Student: Which surface of the target does this nanobody cover?

Tutor: It covers a strand-loop-strand segment and one face of a nearby helix on a PilZ domain-containing protein from Gammaproteobacteria. All structures and effects on binding here are a prediction model's plausible guesses, not measurements.

Student: The target's sequence is: MDERRKYFRLKNHGEINASLDNNSIEIVEISSNGAVVVKQKTDIPKEGVLKLQIHNFIMELCYEVIRAEDNNIVLHFTKEDETNKLFLVLKRLRDERKNKT

The starting nanobody is: QVQLVESGGGLVQAGGSLRLSCAASESFDNFLAMGWFRQAPGPEREFVATIPSYTTTTYYRNSVKGRFTISRDNAKNTVYLQMNNMKPEDTAVYYCAAALGLSLTRLESYAYWGQGTQVTVSS

Structure prediction before any mutation:
Amino acid sequence: MDERRKYFRLKNHGEINASLDNNSIEIVEISSNGAVVVKQKTDIPKEGVLKLQIHNFIMELCYEVIRAEDNNIVLHFTKEDETNKLFLVLKRLRDERKNKT
Amino acid sequence: QVQLVESGGGLVQAGGSLRLSCAASESFDNFLAMGWFRQAPGPEREFVATIPSYTTTTYYRNSVKGRFTISRDNAKNTVYLQMNNMKPEDTAVYYCAAALGLSLTRLESYAYWGQGTQVTVSS
Repeated sequence: MDERRKYFRLKNHGEINASLDNNSIEIVEISSNGAVVVKQKTDIPKEGVLKLQIHNFIMELCYEVIRAEDNNIVLHFTKEDETNKLFLVLKRLRDERKNKT
Repeated sequence: QVQLVESGGGLVQAGGSLRLSCAASESFDNFLAMGWFRQAPGPEREFVATIPSYTTTTYYRNSVKGRFTISRDNAKNTVYLQMNNMKPEDTAVYYCAAALGLSLTRLESYAYWGQGTQVTVSS
């Protein structure tokens, strides 16, 4: 019961930057499996590659759009090897946030 | 248990070129980046170049941008620093390092270090 979850969500505190084809995308929150991004004036592609940057660290993530909400788009990350790496990256960010308090 | 071994240092004339190599004992997938730092007499180690493990994007200290190129060969677990148009101020011990932190131009993000290789640039 106590250790049933291996995944978590992080809200963006300004460290998490993203883009599609060099166009900035605002991340609201992110997990290893997906992200909530702010809706753009121009629709984003239903599938593609998201470039993620946290401080100087950069990686690319294949995604698909799951749904659109009033102000947000929900993305799913589709490649297991990429989501496994993203989990480690997000865990590292969470740990670094703790060390700043 | 992580071992980083630098090679390729030596003496070079100003304007010349030198290529450093760093062999890692583990896959680069275990680190967030591989980087090069250098230390001249007196000052602390300074950032030179880094390459994140999951992409080919590279970062350089401004003073070496356009002259130095970092690259990696994932199959050989080896990272390289090609140093062109070298200047006397490039004289230093060069260290290979592997990052576990996310701020890839900062010393404190690097957990594993090689022993260093001396590079001397003469006039």

Numbering is sequential along each chain, with no antibody scheme. Is complex formation favoured or disfavoured by the binder mutations Thr55Ser + Ser103Arg?

Tutor: Favoured, in the prediction, so both carry forward. In CDR2, Ser55 keeps threonine's contact with target Ile58. In CDR3, Ser103 only grazes the target, whereas the longer arginine rests against target His55, despite the like charge of target Lys100 nearby. Neither mutation can be credited alone.

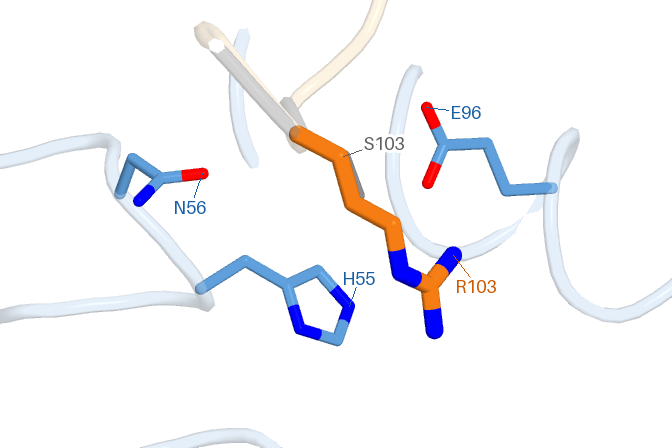
Ser103Arg is shown with the old side chain gray, the new one orange, and target His55, Asn56 and Glu96 blue. The close-ups each come from a single predicted structure, whose polar contacts are dashed; a bond that most other predictions lack is treated as absent in the text.

Student: Each trial builds on the best design so far and is compared with it. Could Leu32Pro weaken the interaction?

Tutor: Yes, it is predicted to weaken it. Either CDR1 residue touches target Phe57 and Arg92, but Arg92's hydrogen bond moves from the backbone of binder Leu100 to that of binder Asn30. Proline's rigid ring may reshape the loop unhelpfully.

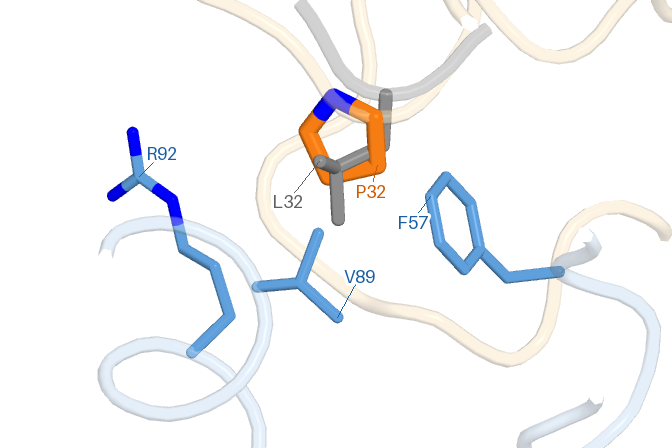
Leu32Pro is shown with target Phe57, Val89 and Arg92.

Student: Is binding worse or better with Tyr54Val?

Tutor: Worse, as modelled. This CDR2 tyrosine lies against target Phe57, Met59, Lys85 and Val89. Valine no longer reaches Val89, and binder Ser55 leaves target Ile58. New hydrogen bonds to Lys85 apparently cannot replace that packing.

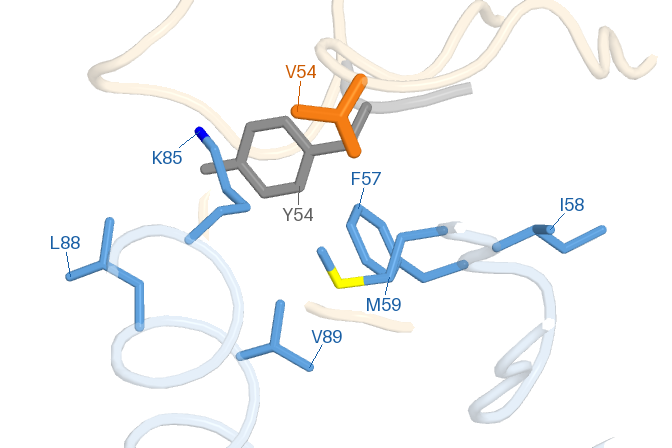
Tyr54Val is shown with target Phe57, Met59, Lys85 and Val89.

Student: With Leu104Asn, does the binder become less sticky toward the target?

Tutor: Yes, it is predicted to be far less sticky. In CDR3, Leu104 touches target Asn56 and Phe57, and its backbone hydrogen-bonds to Asn56. The variant has no reliable placement on the target; polar asparagine presumably covers the phenyl ring poorly.

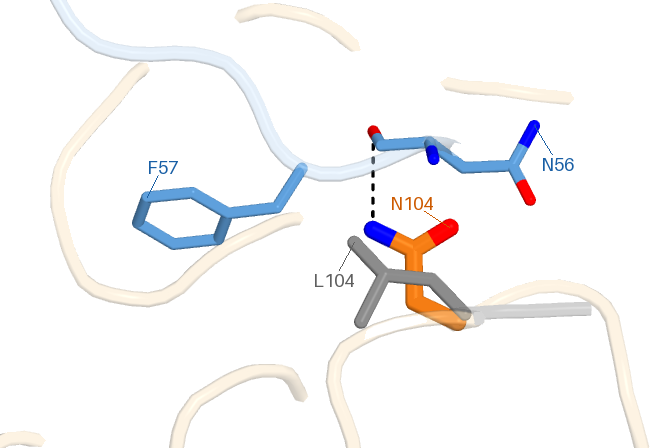
Leu104Asn is shown with target Asn56 and Phe57.

Student: Is complex formation favoured or disfavoured by Thr57Arg + Leu102Gln?

Tutor: Strongly disfavoured, the model suggests. Binder Thr57 touches target Ile58, while Leu102 in CDR3 sits among target Phe57, Arg92, Leu93 and Glu96. No dependable complex emerges afterwards. Charge or polarity may spoil hydrophobic packing, but either mutation could be responsible.

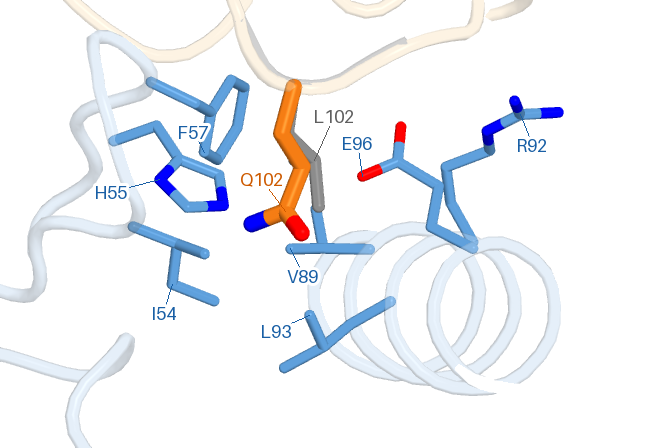
Leu102Gln is laid onto the earlier design's pose, with target Phe57, Arg92, Leu93 and Glu96.

Student: Could Leu104Asp weaken the interaction?

Tutor: Yes, a large weakening is predicted. Leucine's fit against target Asn56 and Phe57 gives way to an uncertain arrangement. Aspartate is costly to bury, and since neutral asparagine also fares badly, lost hydrophobic contact is a likelier cause than charge alone.

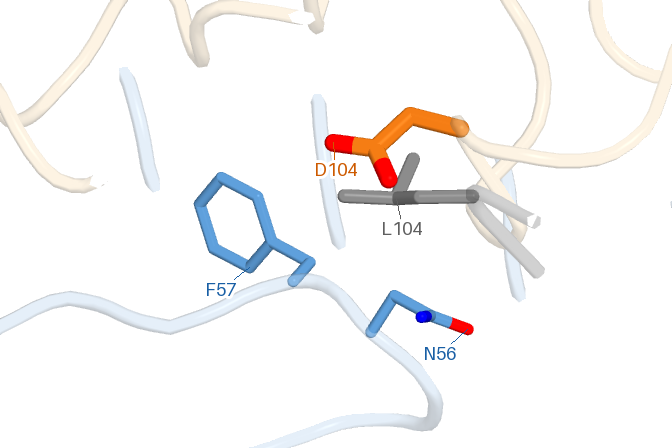
Leu104Asp is shown with target Asn56 and Phe57.

Student: Is binding worse or better with Gly101Lys + Arg103Leu?

Tutor: Far worse, by prediction. Beforehand, binder Gly101 skims target Arg92 and Glu96, and binder Arg103 meets target His55; the variant cannot be placed with confidence. Lysine might crowd the helix, or CDR3 might need glycine's flexibility or arginine's reach.

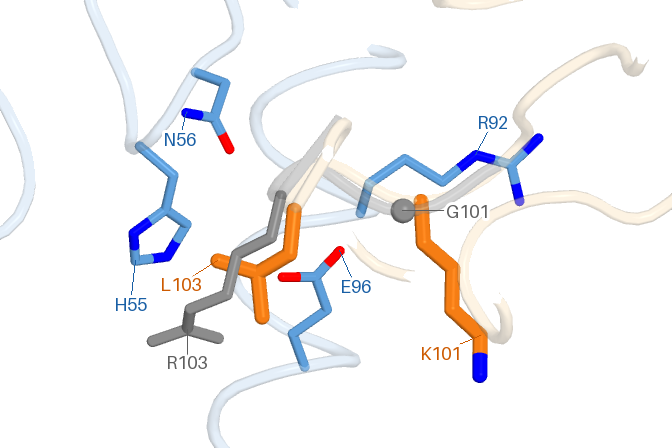
Gly101Lys + Arg103Leu is shown with target His55, Asn56, Arg92 and Glu96.

Student: With Tyr59His, does the binder become less sticky?

Tutor: Yes, less sticky in the model. Both CDR2 residues touch target Asn56 and hydrogen-bond to its backbone, so the contacts do not explain the drop.

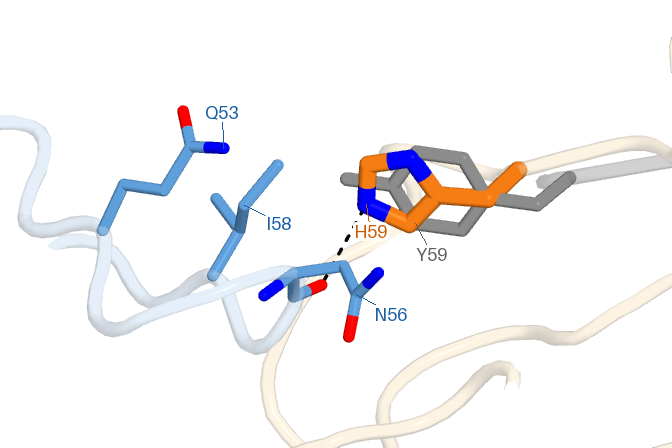
Tyr59His is shown with target Gln53, Asn56 and Ile58.

Student: Is complex formation favoured or disfavoured by Pro52Asn?

Tutor: Favoured, as computed, and it joins the best design so far. Proline only brushes the target, whereas asparagine hydrogen-bonds to the backbone of target Ile58, as binder Ser55 now does too. An exposed strand backbone offers polar partners, which probably anchor CDR2.

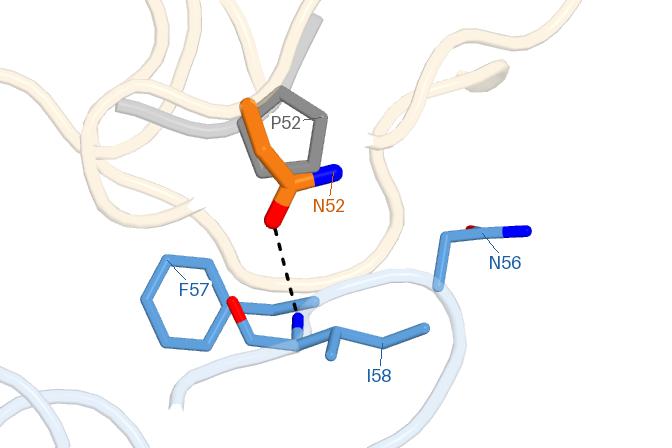
Pro52Asn is shown with target Asn56, Phe57 and Ile58.

Student: Could Leu102Pro weaken the interaction?

Tutor: Yes, that is the expected effect. Proline touches target Ile54 and His55 and forms a backbone hydrogen bond with target Asn56, but gives up leucine's contacts with target Phe57, Arg92, Leu93 and Glu96. It seems too compact to bridge strand and helix.

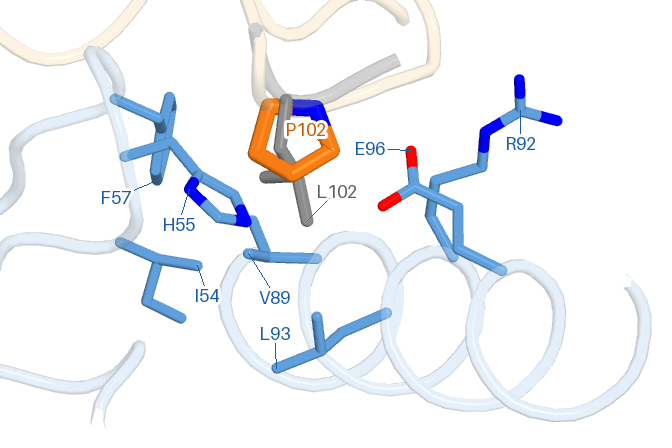
Leu102Pro is shown with target Ile54, His55, Phe57 and Leu93.

Student: Is binding worse or better with Tyr54Phe + Thr57Ile?

Tutor: Neither; predicted binding is about the same, so the pair is not kept. Phenylalanine retains tyrosine's partners and adds target Leu88, while isoleucine, like threonine, meets target Ile58. The tyrosine hydroxyl therefore looks dispensable.

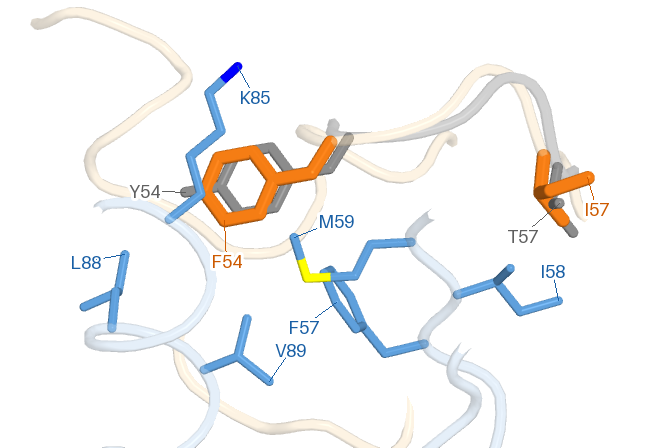
Tyr54Phe + Thr57Ile is shown with target Phe57, Ile58, Met59 and Leu88.

Student: With Asn52Ile + Tyr59Ser, does the binder become less sticky?

Tutor: Yes, predicted stickiness falls. Isoleucine touches target Phe57 and Ile58 but cannot form asparagine's hydrogen bond, and binder Ser55 loses its bond too. The short Ser59 lacks tyrosine's hold on target Asn56. Either mutation, or both, may matter.

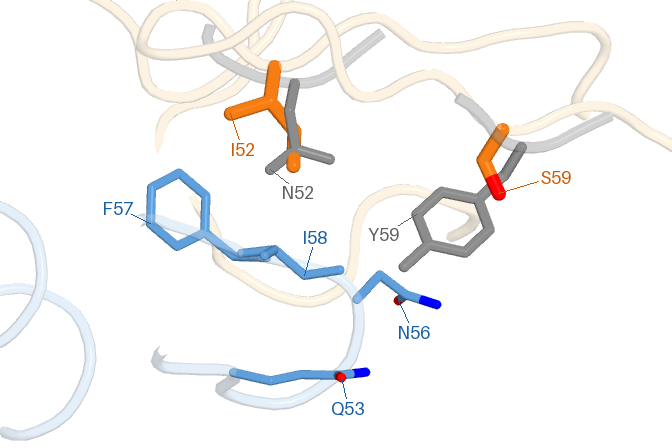
Asn52Ile + Tyr59Ser is shown with target Asn56, Phe57 and Ile58.

Student: Is complex formation favoured or disfavoured by Asp29Tyr + Leu32Ile?

Tutor: Disfavoured, according to the prediction. In CDR1, Asp29's salt bridge with target Lys85 becomes simple packing, while Ile32 keeps leucine's contact with target Phe57. The lost charge pair is a plausible cause, though isoleucine's different branching could contribute.

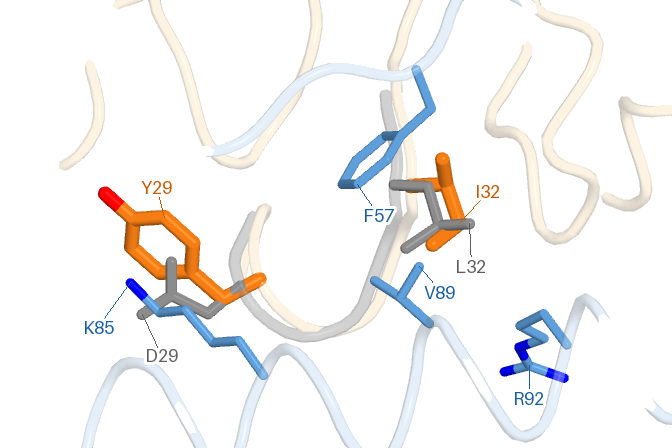
Asp29Tyr + Leu32Ile is shown with target Phe57, Lys85, Val89 and Arg92.

Student: Could Leu100Met weaken the interaction?

Tutor: Unlikely; it is predicted to stay similar, and leucine remains. This CDR3 position hydrogen-bonds to target Arg92 through its backbone, which methionine also supplies.

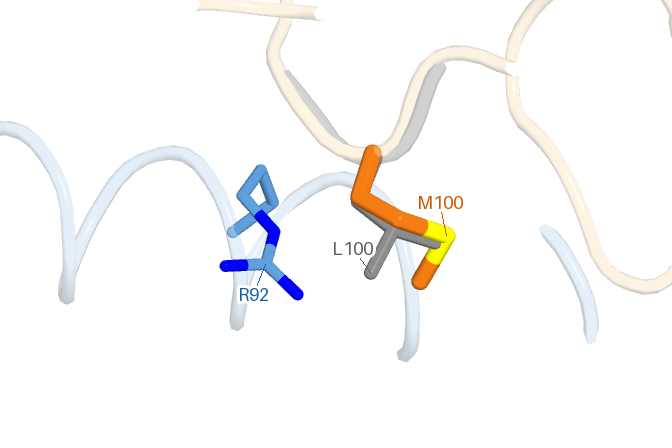
Leu100Met is shown with target Arg92.

Student: Is binding worse or better with Tyr59Phe?

Tutor: Neither; modelled binding hardly changes, and tyrosine stays. Removing the hydroxyl loses the hydrogen bond to target Asn56's backbone but preserves the ring's packing, suggesting that this bond adds little.

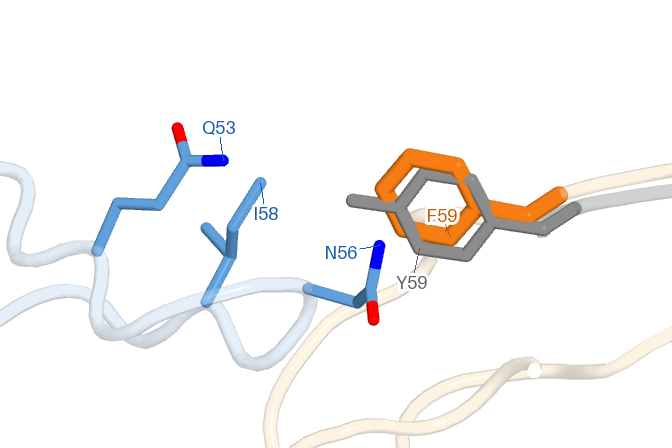
Tyr59Phe is shown with target Gln53, Asn56 and Ile58.

Student: With Leu102Phe, does the binder become less sticky?

Tutor: No, it is predicted to become stickier, and the mutation carries forward. On the target, phenylalanine keeps Phe57, Arg92 and Leu93, adds Ile54, His55 and Val89, and makes a backbone-to-backbone hydrogen bond with Asn56. The larger ring probably fills the hydrophobic space between strand and helix more completely. That apparently outweighs losing hydrogen bonds to target Arg92 and Glu96, and salt bridges from binder Asp29 to target Lys85 and binder Arg103 to target Glu96.

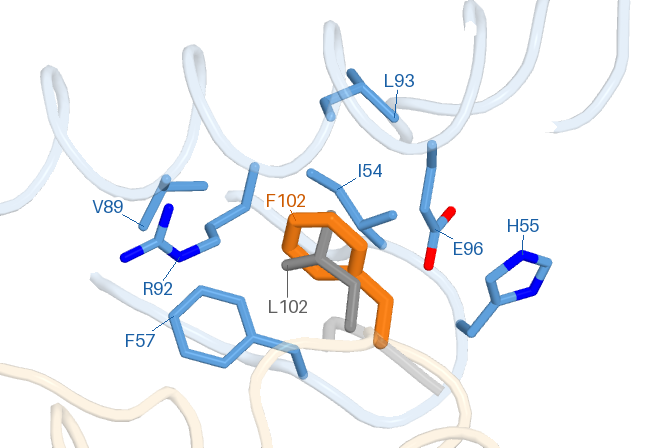
Leu102Phe is shown with target Ile54, His55, Phe57, Val89, Arg92 and Leu93.

Student: Is complex formation favoured or disfavoured by Leu32Trp?

Tutor: Disfavoured, as modelled. Leucine touches just target Phe57, while tryptophan also reaches target Leu88, Val89 and Arg92. Those gains do not explain the result, although binder Leu100 trades packing on Arg92 for a backbone hydrogen bond, which might reflect crowding.

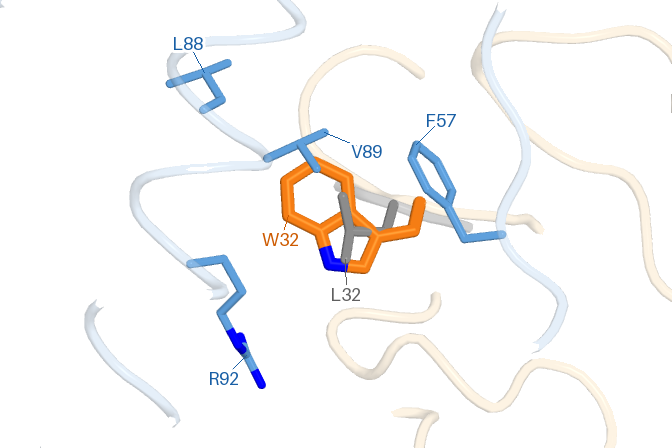
Leu32Trp is shown with target Phe57, Leu88, Val89 and Arg92.

Student: Could Tyr59His weaken the interaction in the best design so far?

Tutor: Unlikely; this time it is computed to stay similar, and tyrosine is retained. Histidine loses the hydrogen bond and scarcely reaches target Asn56. Perhaps binder Asn52 and Phe102, absent in the earlier histidine trial, make this position less important.

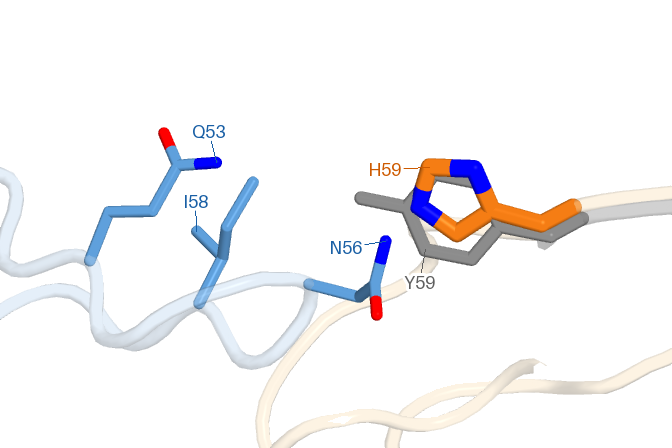
Tyr59His is shown with target Gln53, Asn56 and Ile58.

Student: Is binding worse or better with Asn30Leu?

Tutor: Neither; the prediction is essentially unchanged, so asparagine stays. It grazes target Leu88 and Arg92, and leucine grazes only Leu88. This CDR1 position seems peripheral.

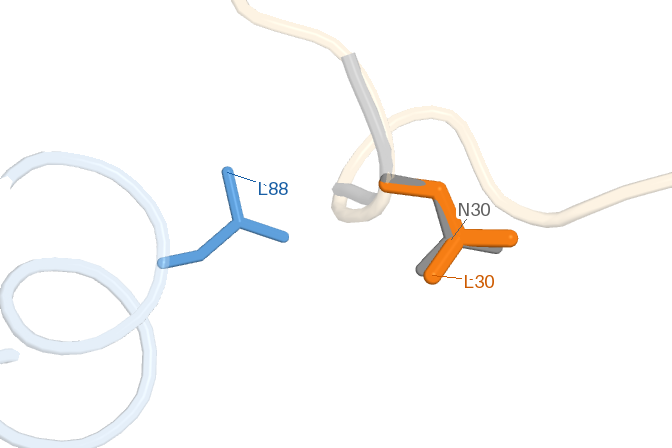
Asn30Leu is shown with target Leu88.

Student: Which design is best overall?

Tutor: The one carrying Pro52Asn + Thr55Ser + Leu102Phe + Ser103Arg. It is predicted to bind far better than the starting nanobody, with a confidently modelled interface.

Its sequence is: QVQLVESGGGLVQAGGSLRLSCAASESFDNFLAMGWFRQAPGPEREFVATINSYSTTTYYRNSVKGRFTISRDNAKNTVYLQMNNMKPEDTAVYYCAAALGFRLTRLESYAYWGQGTQVTVSS

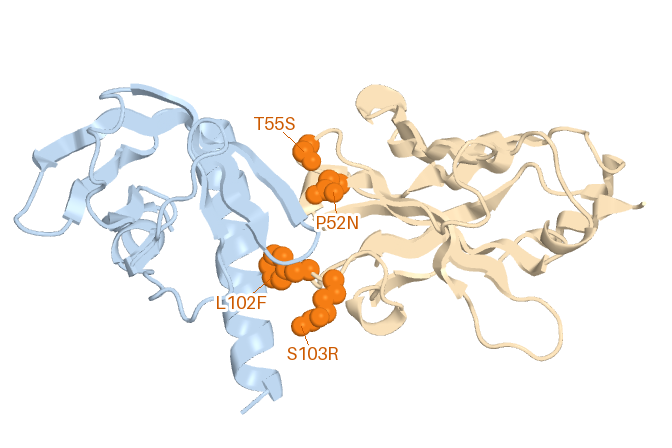
The whole final complex shows the target pale blue, the binder pale orange, and side chains that differ from the start as orange spheres.

Student: What does this target want from a binder?

Tutor: The predictions favour hydrophobic side chains surrounding target Phe57. On the binder, that means phenylalanine at 102 to bridge strand and helix, leucine at 104, an aromatic ring at 54, and leucine at 32. They also favour small polar side chains, binder Asn52 and Ser55, that hydrogen-bond to the backbone of target Ile58. Binder Gly101 and Arg103 are worth keeping, though the evidence comes only from paired mutations, while positions 30, 59 and 100 tolerate some substitutions.

The predictions argue against asparagine or aspartate at binder position 104, proline at 32 or 102, shrinking 54 to valine, and tryptophan at 32. Extra bulk seems to help only where the target has room for it, as around binder position 102.